Side-chain replacements in a minibinder against ThiS

The surface covered by this binder lay across the strands of bacterial ThiS, a sulfur carrier protein, and extended over neighboring loops to a helical segment. It offered a mix of hydrophobic side chains, charged groups and exposed backbone. The 79-residue minibinder met it with its first and third helices.

Target sequence: MNVTVNGTTRQLPGATSIADLLKELGVSSEGTAVALNGAVVPRKEHGTTMLAAEDVVEVIRAVAGG

Starting binder sequence: SREALLAEAGRVIRIYRAVARALGPNAPELKEEFARLLQQLEAVRSPRTAAEKREFRRILEKMINVIVRMADELDRLEQ

Modelled complex:
């Protein structure tokens, strides 16, 4: 299925959760914020929120500074 | 790149709106901090020089940290 992540289309397996997506991106739920189709996805729901074709996901991650 | 920074700024603002909406009246101090950082970001506008890009990125990183703290607060309230 095709999903847009941070403005870029990705093809993902049909049973992909937000948690699965974050793992593929190399980021953890801690220190991130995720919006699905304009609505925030609380972190406790990352593992149970399933993506569908044409979903729009926006991800930001805090960057450790010096 | 300038284009990447501007795209990230748009994403940051969109996610802020979603988290702020979910928080409702909660965490007004964090919302105020974000608003101040947004004004600073807008003052840089469209960064061209290396110094402007560093400043734009520094402000964006602070804005992202505020959103993450807002997301933390949202998770706590939904416990």
């Amino acid at each position: 299925m095709n999903v847009t992540v941070n403005g870029t289309t990705r093809q993902l397996p049909g049973a992909t959760s937000i948690a699965d997506l974050l793992k593929e991106l190399g980021v953890s739920s801690e220190g991130t914020a995720v919006a699905l189709n304009g609505a925030v996805v609380p972190r406790k729901e990352h593992g149970t929120t399933m993506l569908a074709a044409e979903d729009v996901v926006e991800v930001i991650r805090a960057v450790a500074g010096g | 790149s300038r284009e990447a920074l501007l795209a990230e700024a748009g994403r940051v603002i969109r996610i802020y709106r979603a988290v702020a909406r979910a928080l409702g009246p909660n965490a007004p101090e964090l919302k105020e901090e974000f608003a101040r950082l947004l004004q600073q970001l807008e003052a840089v506008r469209s960064p061209r020089t290396a110094a402007e890009k560093r400043e734009f990125r520094r402000i964006l990183e602070k804005m992202i940290n505020v959103i993450v703290r807002m997301a933390d607060e949202l998770d706590r309230l939904e416990q």

All structures and outcomes here were computer predictions, with binding judged by a model's score for the interface and never measured. Each variant was built on, and compared with, the best design up to that point, called the template.

The first variant changed Ile15 to Arg in helix 1, where the isoleucine had rested against the target's Glu58, Val59 and Ile60. Predicted affinity was far lower, and the binder could not be placed reliably. There were no new contacts to interpret, but a long, charged side chain probably could not fit so close to the strand.

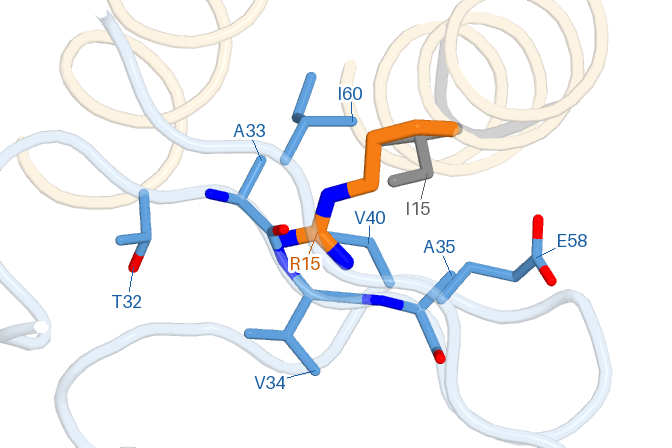
Ile15 to Arg, overlaid on the earlier design's pose, with the old side chain in gray, the new one in orange and target residues including Glu58 and Ile60 in blue. Dashes in these pictures mark polar contacts in a single prediction; the text goes by what most predictions agree on, which may be fewer bonds.

Near the end of helix 3, Glu78 to Leu replaced a residue that touched the target's Pro42 and Lys44 and hydrogen-bonded to Lys44 through its backbone. This variant scored above the starting design and became the template. Leucine kept the backbone bond and the Pro42 contact, while the binder's Arg14, Ile64 and Val68 gained contacts. A nonpolar side chain may have suited the proline ring better than a carboxylate did.

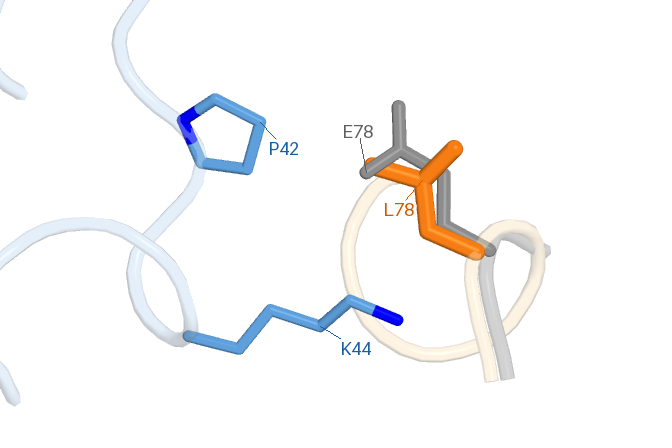
Glu78 to Leu, beside the target's Pro42 and Lys44.

Glu61 to Asn and Lys62 to Gln came together in helix 3. The glutamate had touched the target's Val63, while the lysine had no steady partner. Predicted affinity was about the same, and neither was kept. Asn61 still met Val63, and small gains nearby, including a bond from the binder's Asn65 to the Val63 backbone, came with a lost contact to the target's Arg61.

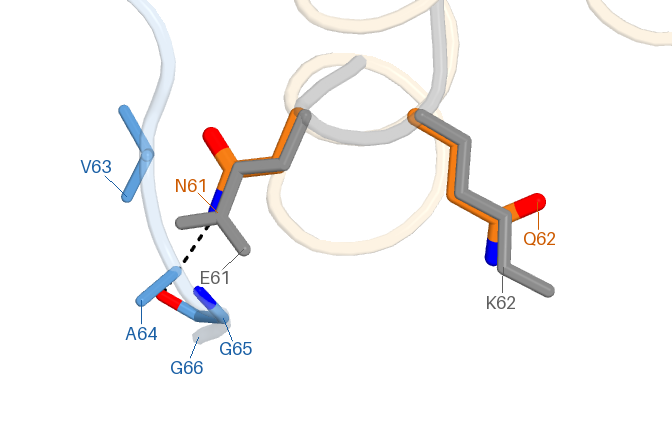
Glu61 to Asn and Lys62 to Gln, with target residues Val63 through Gly66.

Ile64 to Thr altered a helix 3 residue lying against the target's Ile60, Arg61 and Ala62. The variant scored level with the template, which stayed in place. Threonine reached only Ile60, but the binder's Val68 picked up Ala62, so neighbors may have made up for the smaller side chain.

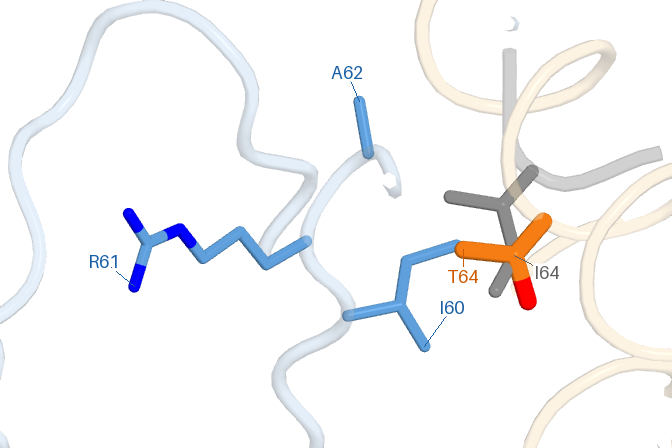
Ile64 to Thr, next to the target's Ile60, Arg61 and Ala62.

The next variant combined Asp75 to Pro with Leu78 to Ile. Asp75 had held the target's Arg43 through packing, a salt bridge and a hydrogen bond to its backbone, while Leu78 engaged Pro42 and Lys44. The result was expected to be a much weaker binder and was dropped. Pro75 touched Pro42 and Lys44 instead of Arg43, and Ile78 had no lasting contact. Proline may also have distorted the helix, though the two replacements' effects could not be separated.

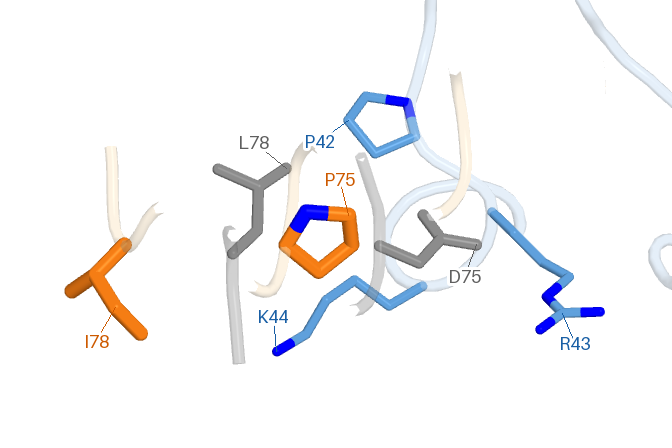
Asp75 to Pro and Leu78 to Ile, facing the target's Pro42, Arg43 and Lys44.

Back in helix 1, Ile15 to Val shortened the side chain that met the target's Glu58, Val59 and Ile60. It was superior by the score, so Val15 joined Leu78 in the template. Valine kept Glu58 and Ile60 but gave up Val59, and some helix 3 contacts also disappeared. These losses did not explain the gain, although a compact hydrophobic residue may have sat more comfortably against the strand.

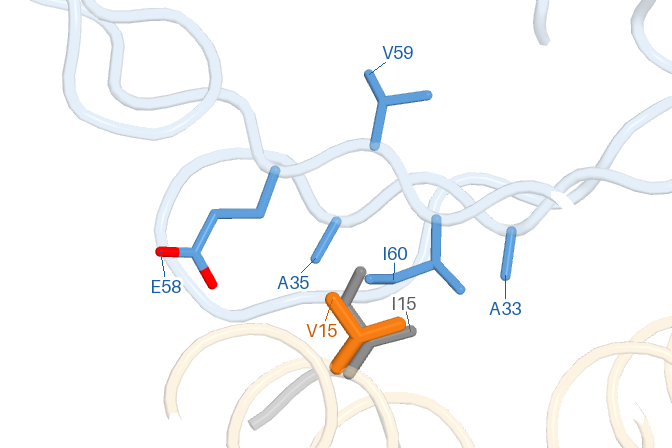
Ile15 to Val, among the target's Ala33, Ala35, Glu58, Val59 and Ile60.

Ile64 to Thr was then paired with Arg69 to Glu. In this template Ile64 touched only the target's Ile60, and Arg69 made no consistent contact. The score hardly moved, and the pair was left out. Thr64 retained Ile60 and Glu69 found no partner, suggesting that the charge reversal lay outside the working interface.

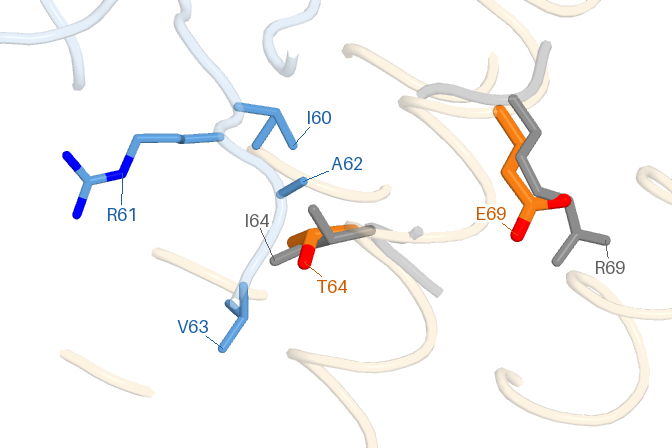
Ile64 to Thr and Arg69 to Glu, with target residues Ile60 through Val63.

Asp72 to Gly changed a helix 3 residue that formed a salt bridge with the target's Arg43. This was expected neither to help nor to hurt, and Asp72 stayed. Glycine made no stable contact, while the binder's Ala71 settled against the target's Ala33. The bridge was perhaps dispensable because the binder's Asp75 also paired with Arg43.

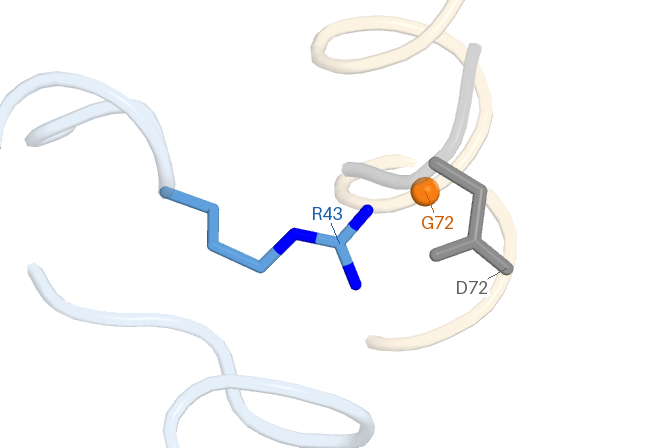
Asp72 to Gly, opposite the target's Arg43.

Asp75 to Leu replaced, on its own, the aspartate that engaged both the side chain and the backbone of the target's Arg43. It scored far below the template. Leucine touched only the target's Lys44, and the binder's Leu78 lost its backbone bond to that residue. Although similar to aspartate in shape, the leucine side chain could accept no hydrogen bond, which likely left this end of helix 3 poorly anchored.

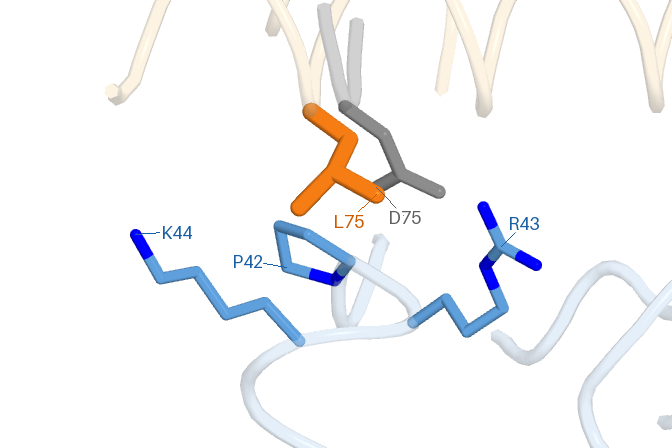
Asp75 to Leu, near the target's Pro42, Arg43 and Lys44.

In the middle of helix 3, Val68 to Gln changed the residue resting on the target's Gly31. Predicted affinity was lower, so valine remained. Glutamine hydrogen-bonded to the Gly31 backbone and touched the target's Ala62, but those additions may not have repaid the cost of confining a flexible polar side chain and stripping away its water.

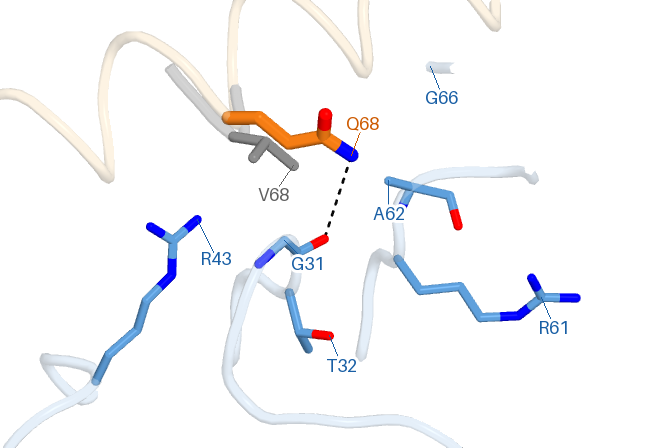
Val68 to Gln, with target residues including Gly31, Thr32 and Ala62.

Arg11 to Lys exchanged one positive residue for another in helix 1, where arginine had lain against the target's Asn6, Glu58 and Ile60. The two designs scored about alike, and the template was unchanged. Lysine kept those partners and added a hydrogen bond to the backbone of the target's Val59, with no evident benefit.

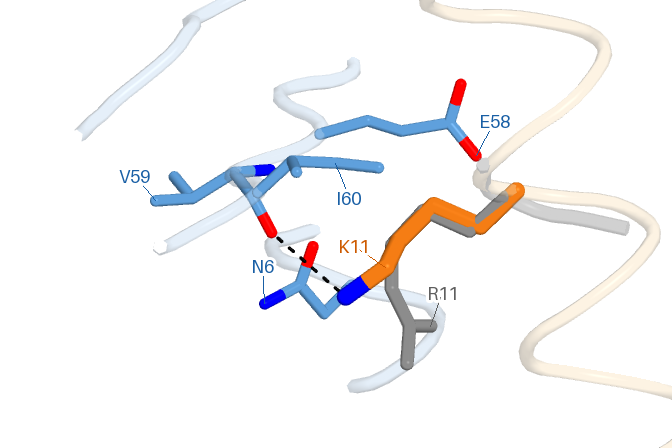
Arg11 to Lys, beside the target's Asn6, Glu58, Val59 and Ile60.

Another variant joined Arg11 to Ile with Glu61 to Asn. Arg11 had contacted the target's Asn6, Glu58 and Ile60, while Glu61 only grazed its Gly65. This was expected to be a stronger binder, and both replacements entered the template. Ile11 lay against Asn6 and Glu58, and Asn61 met the target's Val63. The binder's Val12 also reached Ile60, and its Asn65 bonded to the Val63 backbone. Both helices may have seated better, but neither replacement could be credited alone.

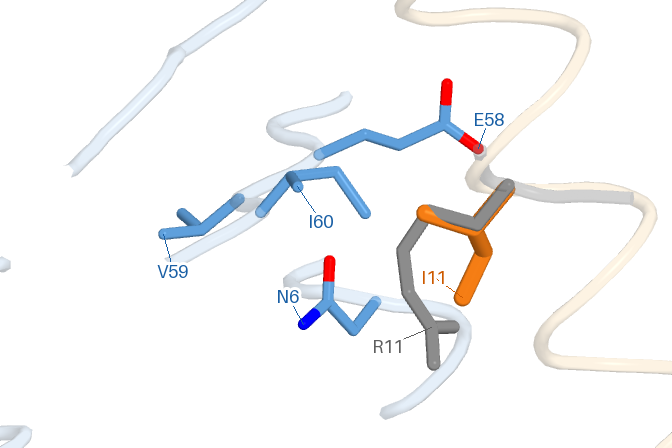
Arg11 to Ile, with the target's Asn6, Glu58, Val59 and Ile60.

Ile64 to Thr was tried on this new template, where the isoleucine again touched the target's Ile60. Predicted affinity was essentially unchanged, and Ile64 stayed. Threonine held the same contact, and the binder's Ile67 joined it there. A smaller beta-branched residue was apparently enough at this position.

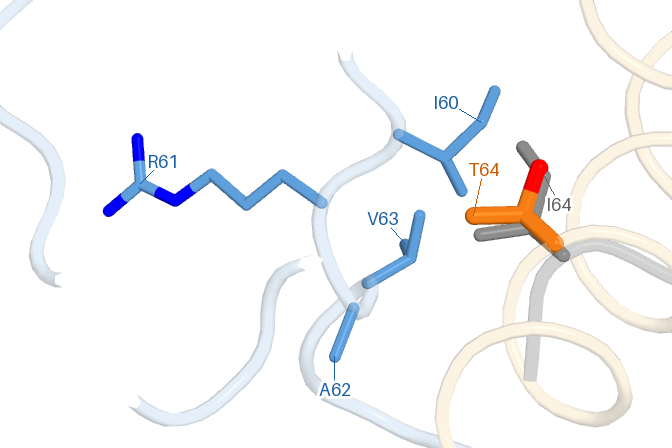
Ile64 to Thr, alongside the target's Ile60, Arg61, Ala62 and Val63.

Asp75 to Glu lengthened the acidic side chain that was salt-bridged and hydrogen-bonded to the target's Arg43. It came out even by the score and was not adopted. Glutamate lost the salt bridge but touched the target's Pro42 and Arg43 and bonded to the backbones of Arg43 and Lys44. Set beside the leucine and proline variants, this suggested that bonding to the target's backbone mattered more than the salt bridge itself.

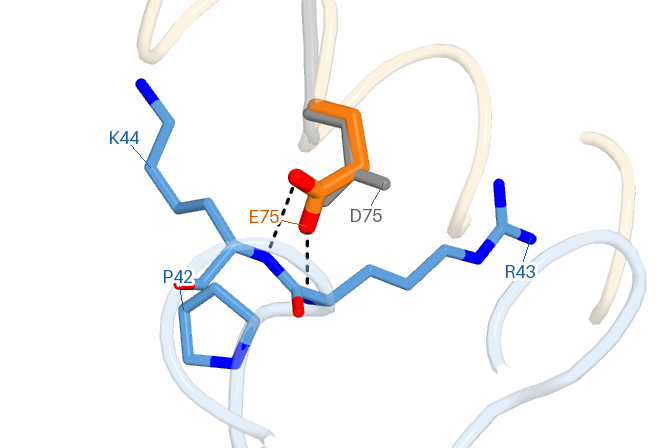
Asp75 to Glu, against the target's Pro42, Arg43 and Lys44.

In helix 1, Arg14 to Glu replaced a residue that lay along the target's Glu58 and formed a salt bridge with it. The variant was inferior by the score and was set aside. Glu14 hardly reached Glu58, and the binder's Val12 lost the target's Ile60. Turning an attractive charge pair into a repulsive one was the likely cause.

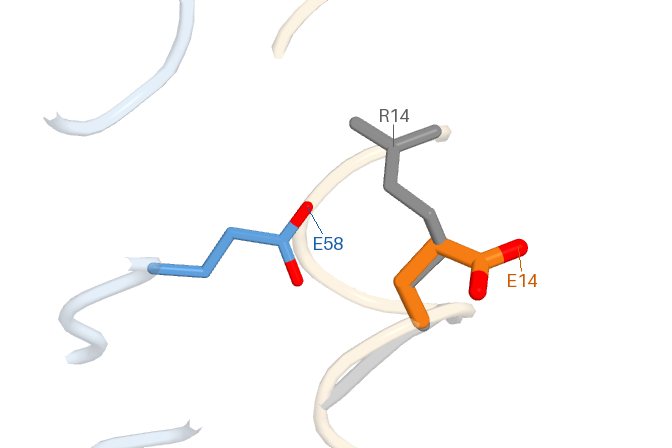
Arg14 to Glu, opposite the target's Glu58.

Ile11 to His put a polar ring where isoleucine had contacted the target's Asn6 and Glu58. The replacement was expected to hurt, and Ile11 was retained. Histidine kept both contacts and added hydrogen bonds to the Asn6 backbone and to Glu58, but the binder's Arg14 no longer packed against Glu58. The rigid ring may have crowded that neighbor in a way that isoleucine and the flexible arginine and lysine had not.

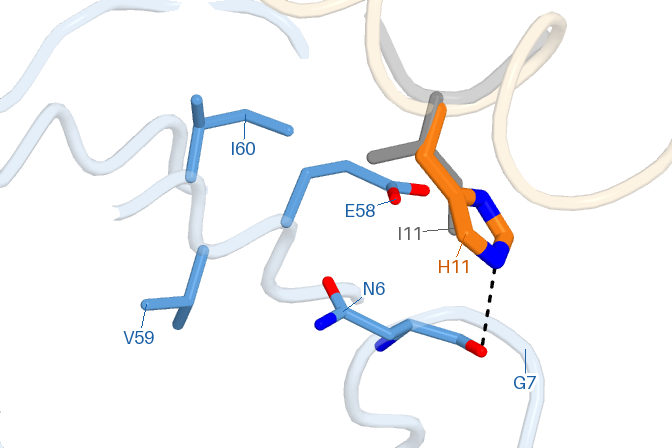
Ile11 to His, with target residues including Asn6, Gly7 and Glu58.

Farther along helix 1, Arg21 to His changed a residue hydrogen-bonded to the backbone of the target's Gly38. Predicted affinity held steady, and the template kept arginine. Histidine made no persistent contact, so the bond probably contributed little, perhaps because water could readily take its place.

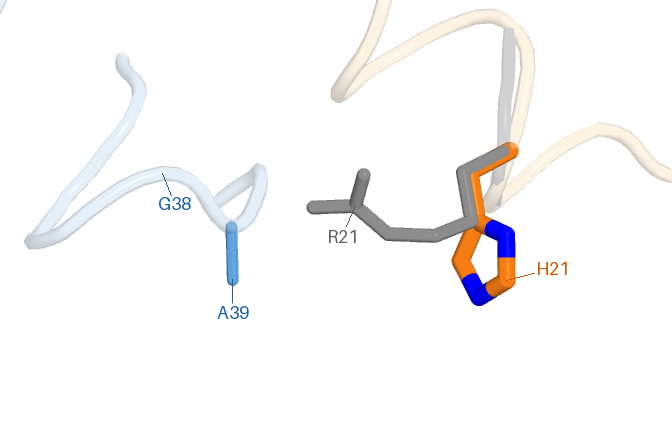
Arg21 to His, near the target's Gly38 and Ala39.

Asn65 to Asp and Ile67 to Thr were combined in helix 3. Asn65 had bonded to the backbone of the target's Val63, and Ile67 just brushed its Ala33. The variant scored on a par with the template and was not carried forward. Asp65 had no regular partner, whereas Thr67 touched the target's Ile60. Small packing shifts elsewhere may have offset the missing bond.

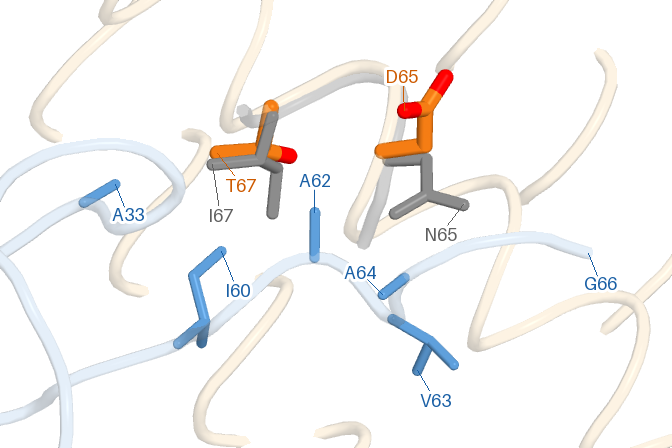
Asn65 to Asp and Ile67 to Thr, with target residues including Ala33, Ile60 and Val63.

Ala71 to Asp added a charge to helix 3 where alanine had only skimmed the target's Thr32, Ala33 and Arg43. Binding was expected to be about as strong as before, and alanine stayed. Aspartate rested on Ala33 and formed a salt bridge with Arg43. That arginine already had the binder's Asp72 and Asp75 as partners, so another acid probably added little.

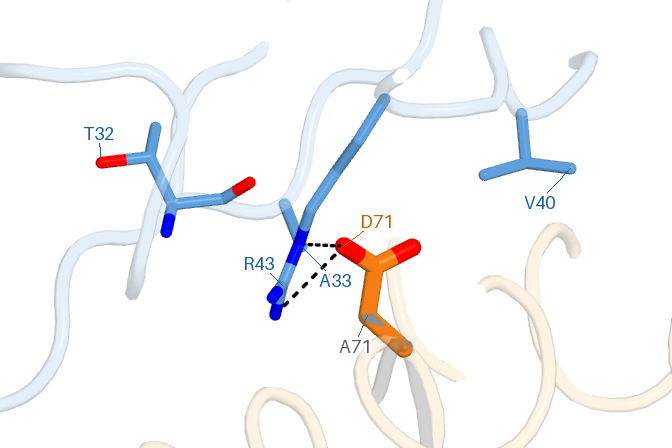
Ala71 to Asp, among the target's Thr32, Ala33, Val40 and Arg43.

The best design overall carried Arg11 to Ile, Ile15 to Val, Glu61 to Asn and Glu78 to Leu. It scored far above the starting design, and its interface was predicted with confidence.

Final binder sequence: SREALLAEAGIVIRVYRAVARALGPNAPELKEEFARLLQQLEAVRSPRTAAEKREFRRILNKMINVIVRMADELDRLLQ

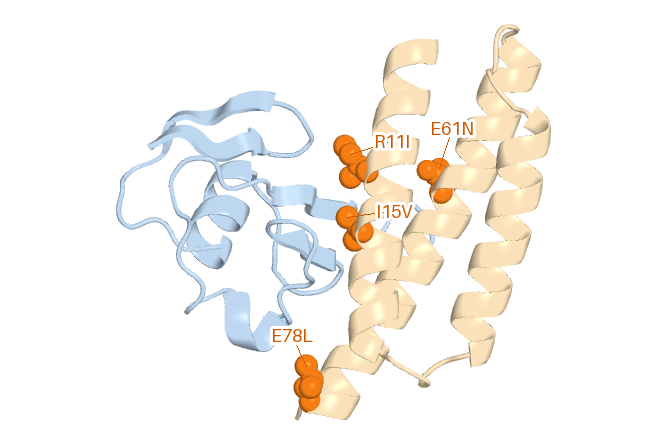
The whole final complex, with the target in pale blue, the binder in pale orange and the side chains that differ from the start as orange spheres.

On helix 1, the predictions favored compact hydrophobic residues against the target strand bearing Glu58 and Ile60. That meant valine at binder position 15 and isoleucine at 11, though the latter's gain over arginine was seen only together with Asn61. They also favored a positive residue at 14 to pair with Glu58. On helix 3, they favored aspartate or glutamate at 75 to bond with the backbone of the target's Arg43, leucine at 78 against its Pro42, and a small nonpolar residue at 68 over its Gly31. Binder positions 21, 62, 64, 65, 67, 69, 71 and 72 tolerated the replacements tried.

The predictions weighed most heavily against arginine at 15 and against variants lacking the acid at 75. They also disfavored glutamate at 14, histidine at 11 and glutamine at 68. The last two added hydrogen bonds and still lowered predicted affinity, so on this surface a close fit around a few well-placed charged residues appeared to count for more than extra polar contacts.